Designing a minibinder against a Nostoc WYL domain-containing protein

The site on this WYL domain-containing protein from Nostoc mixes leucines and aromatic rings with glutamates and arginines. A binder has to cover the greasy side chains without stranding the charged ones, which are costly to pull out of water unless they find a polar partner.

The target sequence is METLRERGSQESLIQKSNILNPINKFRRCRERRRRDSNILLEAGWGLKLGSREDQQREIRGELELVQVQVRFFPEVMEFIQEGEKRHPKQDIKLGPKGKDGKPAYVDYIVKLPKRSLEEFCHWLYRFMGNAQFIYPQHLAEQHQKCAHALINRYSSKAP

The starting binder, whose 63 residues meet the target through two helices, is GDDDDIDRLYRRLDFLRDIYYYLFHFLLENGGKGAIRALIKLDRVFFRMEKEIKFELIERQQN

In silico complex, binder last:
């Protein structure tokens, strides 16, 4: 059964298999690469990727994430609340309402891989005095340090 | 080449970001309440355009 039929079938199957296997392998590799790229794009923030090992952990959902919480103030609250959803797992929580019935701030909460924290900071810094880090503390301290450096640049100069 | 294509994608991304930052800050400082709603609509378009470029760049880094 195996030898004669398989040899004739193997040569025909090898030709068909070579045609079909390369096409199917190409399609599966492309589909996996696109799926993996989308996972990395949506799980993070920006373009910086981690090591190949970390990328695989991230794709498998096994990479440790850092929770980031930032606070946006009234000038930009509507932009954050009603703007584009920038991360599929972001959460927006309203602060306590003031006398006008509007929240005093909104908090933006997201869990990010470490690879993304620098680009996230650059995004937050765009809001200038209208945003601050609540957590993690080292990002809040870094942001404060930058603000202090700016103040110091101008403190020795007359108004 | 592939390097030329990557450079073009980065240049497109930088161009979009420059336009967006200018409009964001201009409208925030000069446009009042109506400016925020206009900025929200513009942000949608820019975010989607940026996301497509970012996807392509990330996909190229997978190899």
């Amino acid at each position: 059964m195996e030898t004669l039929r398989e040899r004739g079938s193997q040569e025909s199957l090898i030709q068909k298999s070579n045609i079909l296997n390369p096409i199917n392998k190409f399609r599966r590799c492309r589909e996996r690469r696109r799926r993996d790229s989308n996972i990395l794009l949506e799980a993070g923030w920006g373009l910086k990727l981690g090591s190949r090992e970390d990328q695989q952990r991230e794709i498998r959902g096994e990479l440790e994430l850092v929770q980031v919480q930032v606070r946006f103030f009234p000038e930009v609250m509507e932009f954050i609340q009603e703007g584009e959803k920038r991360h599929p797992k972001q959460d927006i929580k309203l602060g306590p309402k003031g006398k006008d019935g509007k929240p005093a701030y909104v908090d933006y909460i997201v869990k990010l891989p470490k690879r993304s924290l620098e680009e996230f900071c650059h995004w937050l810094y765009r809001f200038m005095g209208n945003a601050q880090f609540i957590y993690p503390q080292h990002l809040a301290e870094q942001h404060q340090k930058c603000a202090h450096a700016l103040i110091n640049r101008y403190s020795s100069k007359a108004p | 080449g592939d390097d030329d294509d990557i450079d073009r994608l980065y240049r497109r991304l930088d161009f979009l970001r420059d336009i967006y930052y200018y409009l964001f800050h201009f409208l925030l400082e000069n446009g009042g309440k109506g400016a925020i709603r206009a900025l929200i609509k513009l942000d949608r378009v820019f975010f989607r355009m940026e996301k497509e470029i970012k996807f392509e760049l990330i996909e190229r880094q997978q190899n």

All structures and binding changes described here come from a computer model's assessment of predicted interfaces, and none is measured. Substitutions are always in the binder, and each round is built on and compared with the best design so far.

Round 1. I58Y with Q61T is predicted to be damaging. In the binder's second helix, Ile58 nestles against the target's Ser37, Leu41 and Leu49. Tyrosine trades the target's Leu41 for Leu40, while binder Thr61 keeps a backbone hydrogen bond to target Arg52 but loses touch with Leu49. A poorer fit among these leucines is a plausible cause, and the pair is dropped.

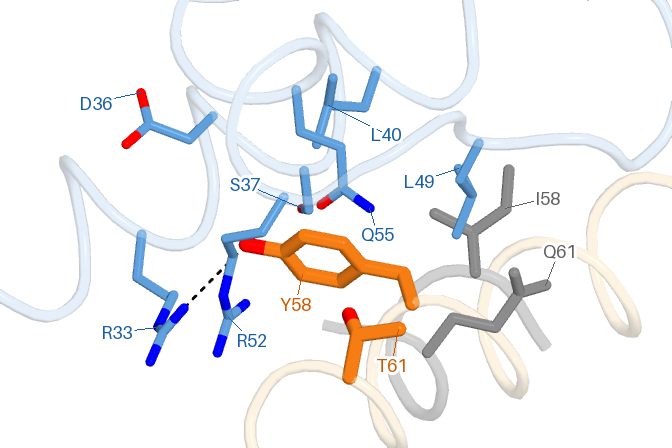
I58Y and Q61T near target Ser37, Leu40, Leu49 and Arg52, with old side chains in gray, new ones in orange and target residues in blue. These views use one predicted model apiece and draw its polar contacts as dashes; a bond that most other predictions lack is treated as absent in the text.

Round 2. With K54Q and F55E, the modelled interface deteriorates. Binder Gln54 still meets target Leu47, but where the Phe55 ring covered the target's Arg34, Ser37, Asn38 and Leu41, glutamate reaches only Leu41. Salt bridges from binder Lys51 and Glu59 also disappear. Putting a charge beside a leucine may be part of the cost.

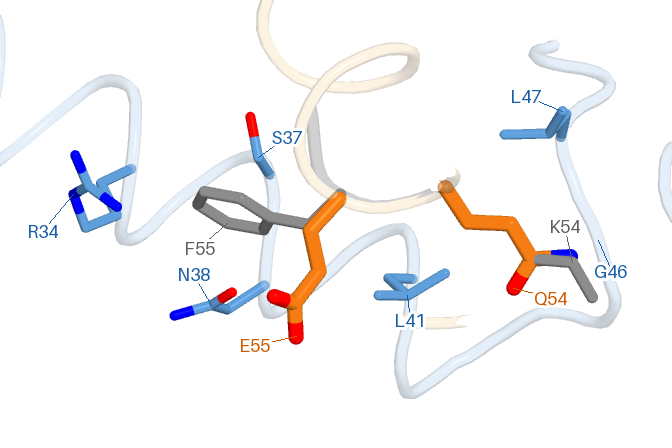
F55E and K54Q beside target Arg34, Ser37, Asn38, Leu41 and Leu47.

Round 3. R44Y and I58T are predicted to destabilize the complex severely. The model cannot place the binder reliably, so there are no new contacts to read. Binder Arg44 only grazed target Glu84, whereas Ile58 lay against leucines, which makes the smaller, more polar threonine the likelier culprit.

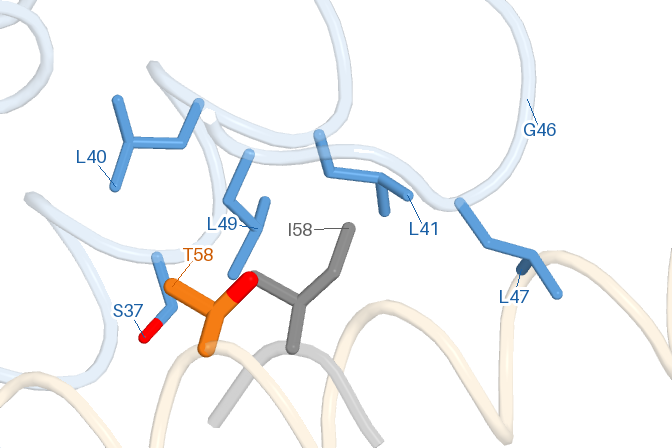
I58T with target Ser37, Leu40, Leu41 and Leu49.

Round 4. The pair I36N and R48N is predicted to be damaging. Binder Asn36 stays against target Glu78 and adds a hydrogen bond to it, while position 48 remains marginal. Elsewhere, binder Ile40 loses Glu78, and Gln61 loses its bond to target Arg52. A new hydrogen bond need not be a net gain, since both partners give up water to form it.

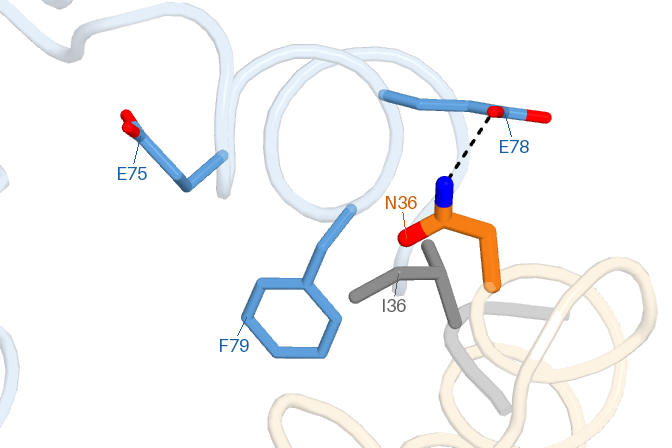
I36N beside target Glu75, Glu78 and Phe79.

Round 5. K54E and I58R make the modelled interface deteriorate sharply, leaving no trustworthy binding geometry. Binder Lys54 had rested against target Leu47, and Ile58 against Leu41 and Leu49. A shorter, acidic side chain at 54 and a new positive charge at 58 could each suit that greasy surface badly.

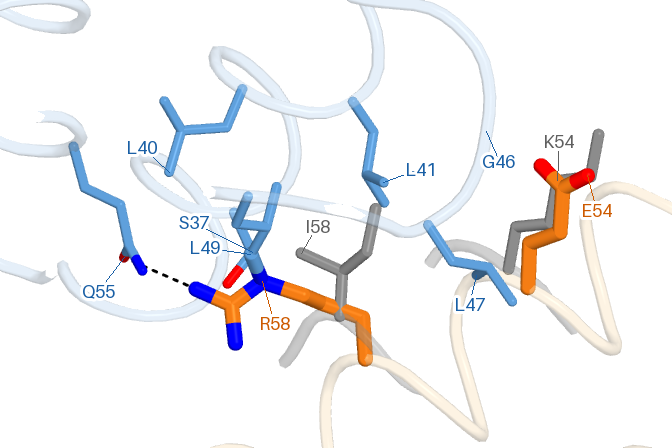
I58R and K54E among target Leu40, Leu41, Leu47 and Leu49.

Round 6. F24Y together with K33L is predicted to destabilize the complex. In the binder's first helix, Phe24 touches the target's Phe79 and Phe127, but tyrosine keeps only Phe127. The binder's loop substitution removes a positive charge near target Lys102 and makes no lasting contact. Since that should relieve repulsion, the added hydroxyl in an aromatic patch is the more natural suspect.

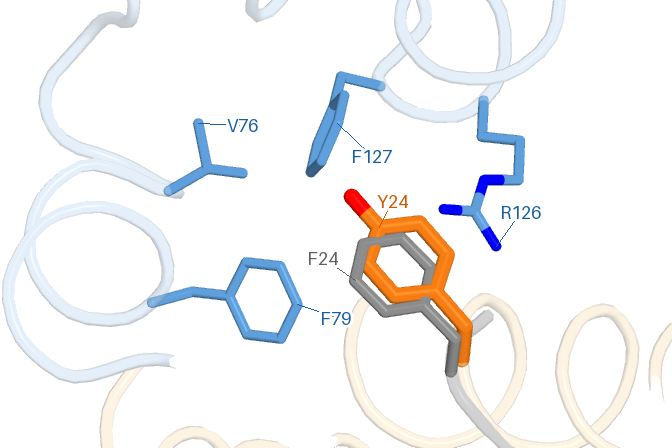
F24Y with target Val76, Phe79, Arg126 and Phe127.

Round 7. R44F and E59D are predicted to be tolerated. Binder Phe44 leans on target Glu84, while the shorter Asp59 gives up the salt bridges to target Arg33 and Arg34. The binder shifts, bringing its Ile53 and Lys54 against target Leu47 and Leu41, respectively. Either those bridges are worth little or the new contacts compensate. Without a gain, the starting design stays.

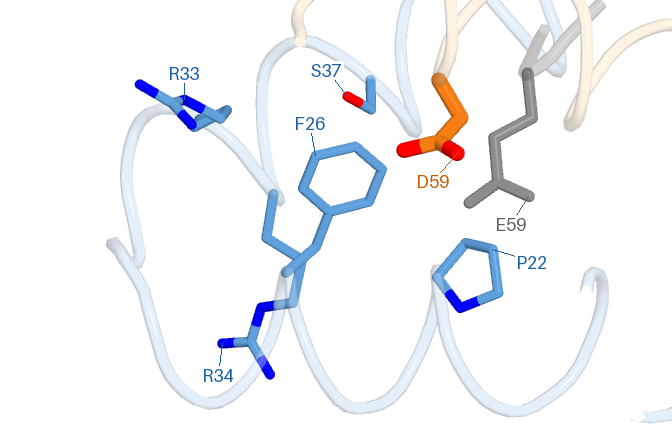
E59D near target Arg33, Arg34 and Ser37.

Round 8. After I40L and F47L, the modelled interface is about as good as before. Binder Leu40 keeps the target's Phe79 and Glu82 but loses Glu78, and binder Leu47 keeps target Arg86 but loses Glu84. Both side chains remain hydrophobic, which may be enough here. Neither is kept.

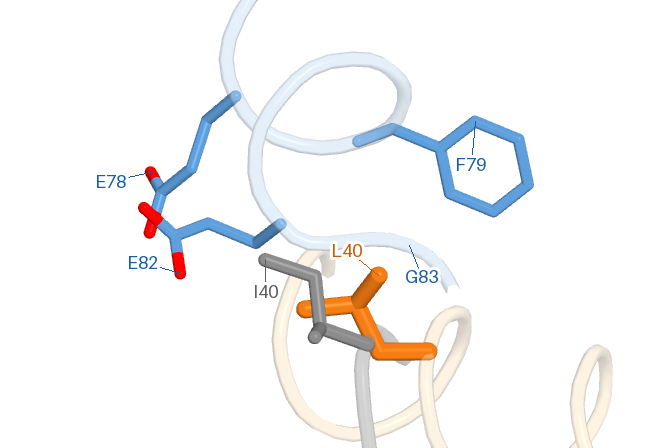
I40L against target Glu78, Phe79, Glu82 and Gly83.

Round 9. R48K with I58E is predicted to be severely damaging, and no dependable bound structure emerges. The first substitution conserves charge at a binder position that hardly meets the target. The second brings a carboxylate to the target's Leu41 and Leu49. Alongside the threonine and arginine results, this suggests that binder position 58 needs a nonpolar side chain.

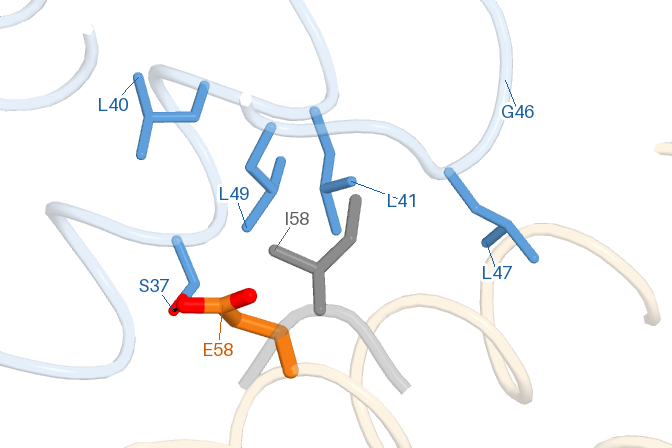
I58E facing target Ser37, Leu40, Leu41 and Leu49.

Round 10. Y10R and I40F are predicted to be tolerated, without benefit, and are set aside. Binder Arg10 reaches target Leu47, which tyrosine only brushed. Binder Phe40 meets the same target residues as isoleucine, Glu78, Phe79 and Glu82, so this position appears to have room for a ring.

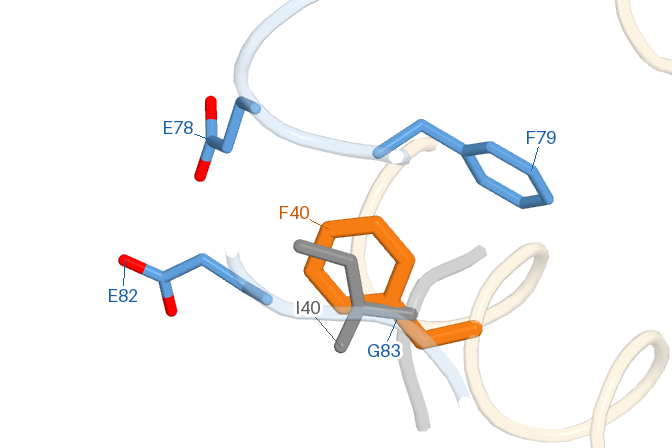
I40F beside target Glu78, Phe79 and Glu82.

Round 11. L13Y and Q62L are predicted to stabilize the complex. Near the binder's C-terminus, Gln62 lay against target Arg33, whereas leucine settles against Ser37. Binder Tyr13 has no persistent partner, and the leucine it replaces scarcely had one. Binder Ile36 also gains target Phe79. Added nonpolar surface at 62 may help, though the contacts do not settle the cause. Both substitutions enter the best design so far.

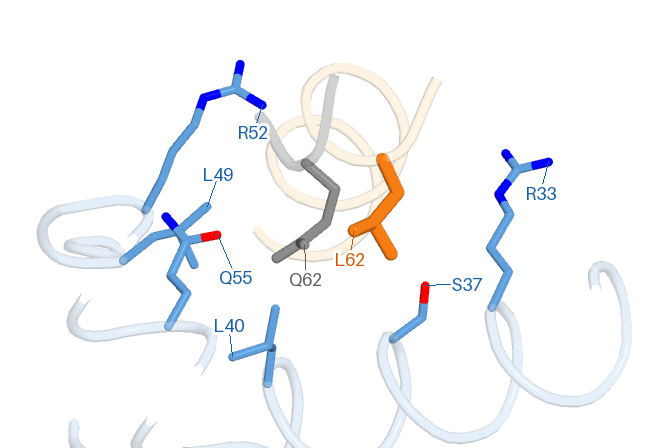
Q62L near target Arg33, Ser37 and Leu40.

Round 12. With H25D and K51R, the modelled interface improves, and both are carried forward. Binder His25 touched target Arg126 and Met128 and bonded to the Arg126 backbone, while aspartate forms a salt bridge with that arginine. Nearby, binder Phe24 gains Arg126 and Leu28 gains target Phe127. Binder Arg51 stays against target Leu41 but loses lysine's hydrogen bond to its backbone. The new charge pair is the likelier source of the gain, though it is not tested alone.

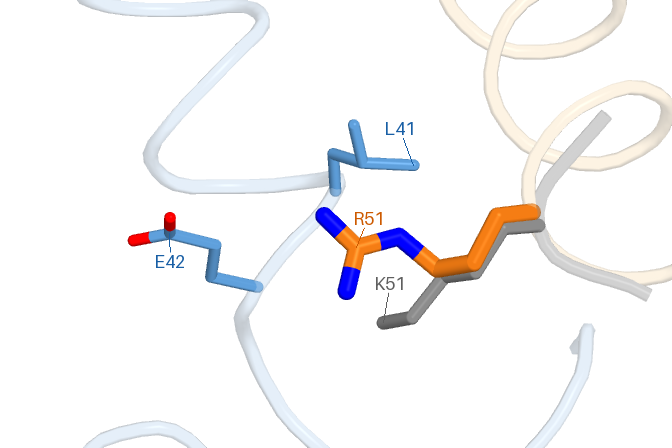
K51R beside target Leu41 and Glu42.

Round 13. Y10Q and A38S are predicted to be tolerated. Binder Gln10 largely lets go of target Leu47, which Tyr10 touches in the best design so far, and position 38 has no regular partner as alanine or serine. Binder Tyr21 picks up target Trp123. These positions seem to contribute little, and the pair is not adopted.

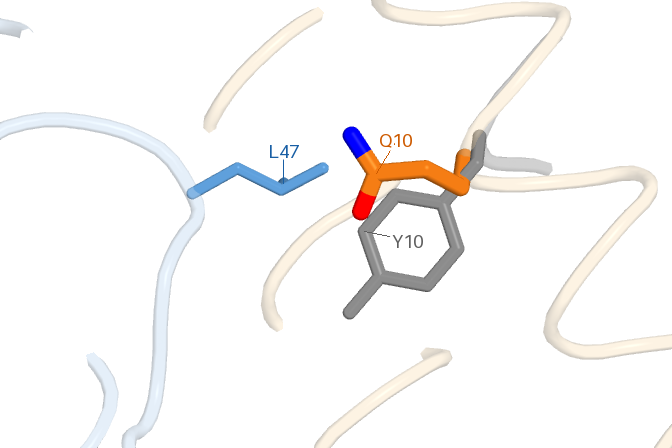
Y10Q with target Leu47.

Round 14. R44Y and E50W are predicted to destabilize the complex. By this stage, binder Arg44 forms a salt bridge with target Glu84, and binder Glu50 forms one with target Arg86 while touching Gly46. The aromatic replacements make only glancing contact. Losing these charge pairs probably outweighs the new contacts from binder Tyr13 and Tyr21 to target Glu119 and Trp123.

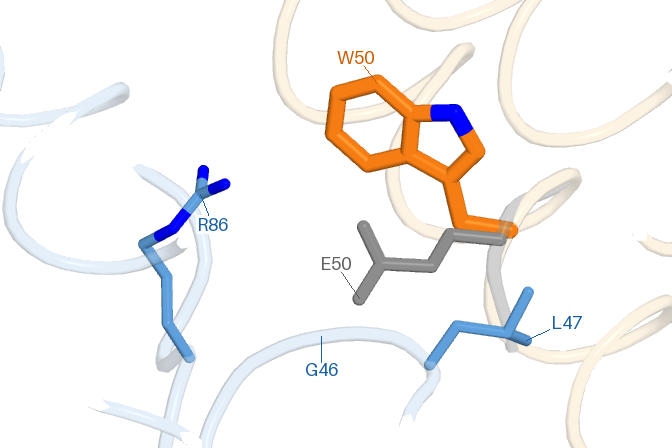
E50W near target Gly46, Leu47 and Arg86.

Round 15. Y10Q with D43H is predicted to be advantageous, and both are kept. Binder Asp43 touched target Phe79 and formed a salt bridge with Arg86. Histidine gives up the bridge, but lies against the target's Phe79, Glu84 and Arg86 and hydrogen-bonds to the Glu84 backbone. Binder Tyr13 and Tyr21 again engage target Glu119 and Trp123, while Gln10 makes little contact. Because Y10Q brought no gain in round 13, the histidine's polar ring is the probable contributor.

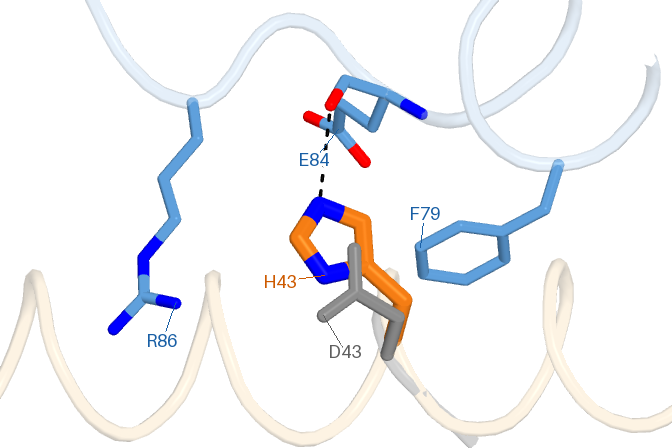
D43H among target Phe79, Glu84 and Arg86.

Round 16. Under K54V and Q61M, the modelled interface deteriorates greatly. Binder Lys54 now lies along target Leu41 and Leu47 and hydrogen-bonds to the backbone of Ala43 and Gly46. Valine, short and without an amine, retains only Leu41. Binder Met61 touches target Leu49 but loses glutamine's hydrogen bonds to Arg52 and Gln55. Even beside leucines, extra hydrophobicity seems a poor exchange for these polar anchors.

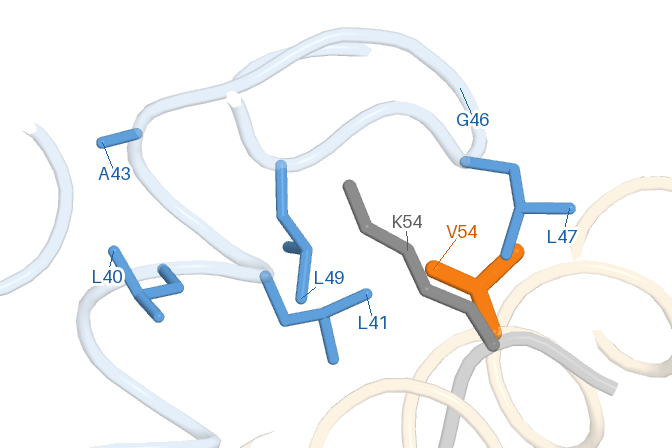
K54V with target Leu41, Ala43, Gly46 and Leu47.

Round 17. Y22M and I40K leave the modelled interface essentially level and are not retained. Binder position 22 has no stable contact either way. Binder Lys40 preserves isoleucine's contacts with target Phe79 and Gly83 and adds salt bridges to Glu78 and Glu82. Their benefit may be offset by the cost of taking charges out of water.

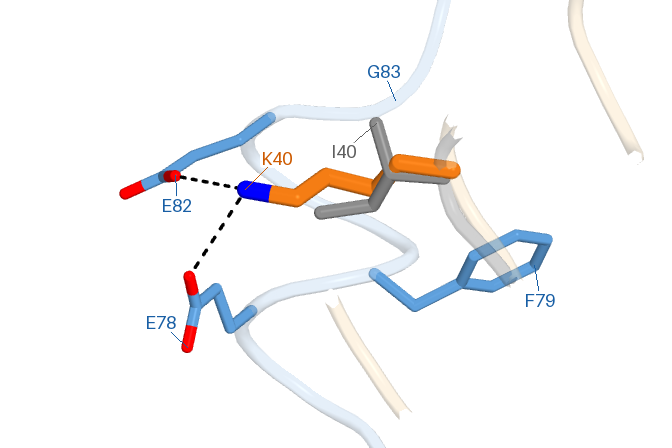
I40K beside target Glu78, Phe79, Glu82 and Gly83.

Round 18. L39M with I40K is predicted to be tolerated. Binder Met39 rests against target Phe79 as leucine did, and Lys40 again bridges to target Glu78 and Glu82. The repeat suggests that these bridges bring little net gain, and the best design so far stands.

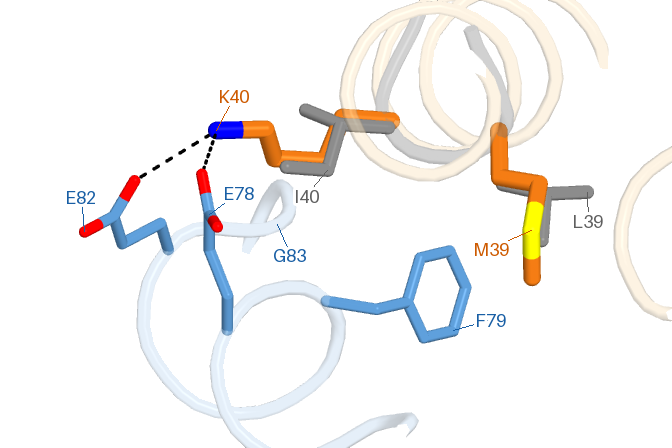
I40K and L39M around target Glu78, Phe79 and Glu82.

The best design overall comes from round 15 and carries Y10Q, L13Y, H25D, D43H, K51R and Q62L. Its interface is modelled with confidence, and it is predicted to be far better than the start.

Its sequence is GDDDDIDRLQRRYDFLRDIYYYLFDFLLENGGKGAIRALIKLHRVFFRMEREIKFELIERQLN

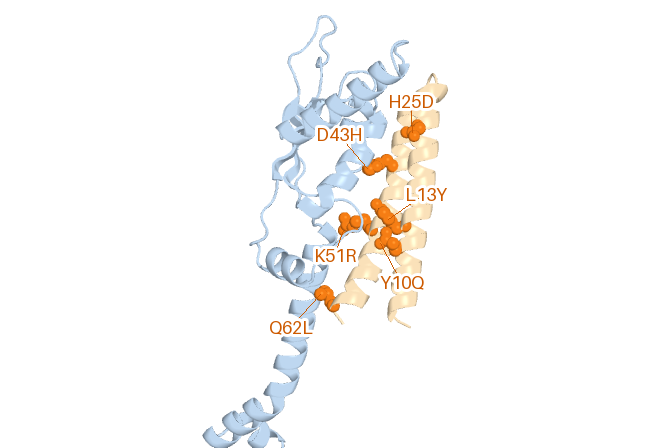
The whole final complex, with the target in pale blue, the binder in pale orange and side chains that differ from the start as orange spheres.

The predictions favor a binder that covers two hydrophobic patches and makes specific polar contacts at their edges, although every assignment is inferred from paired substitutions. At the target's Leu40, Leu41, Leu47 and Leu49, they favor binder Ile58, supported by Phe55, Leu57 and Leu62. Binder Lys54 adds a long chain whose tip reaches the target's loop backbone, and Gln61 supplies hydrogen bonds alongside.

At the target's Phe79 and Phe127, the predictions favor binder Phe24 and nonpolar side chains at 28, 36 and 39, while position 40 accepts several hydrophobic residues or lysine. Around the edges, they favor binder Asp25 opposite target Arg126, His43 against the target's Glu84–Arg86 loop, and Glu50 paired with Arg86. Binder Tyr13 and Tyr21 extend the interface toward target Glu119 and Trp123.

The clearest things to avoid in the binder are polar or charged residues at 58 and replacement of Lys54. The predictions also lean against tyrosine at 24, asparagine at 36, glutamate at 55, replacing Gln61, and exchanging the salt-bridging residues at 44 and 50 for aromatic rings.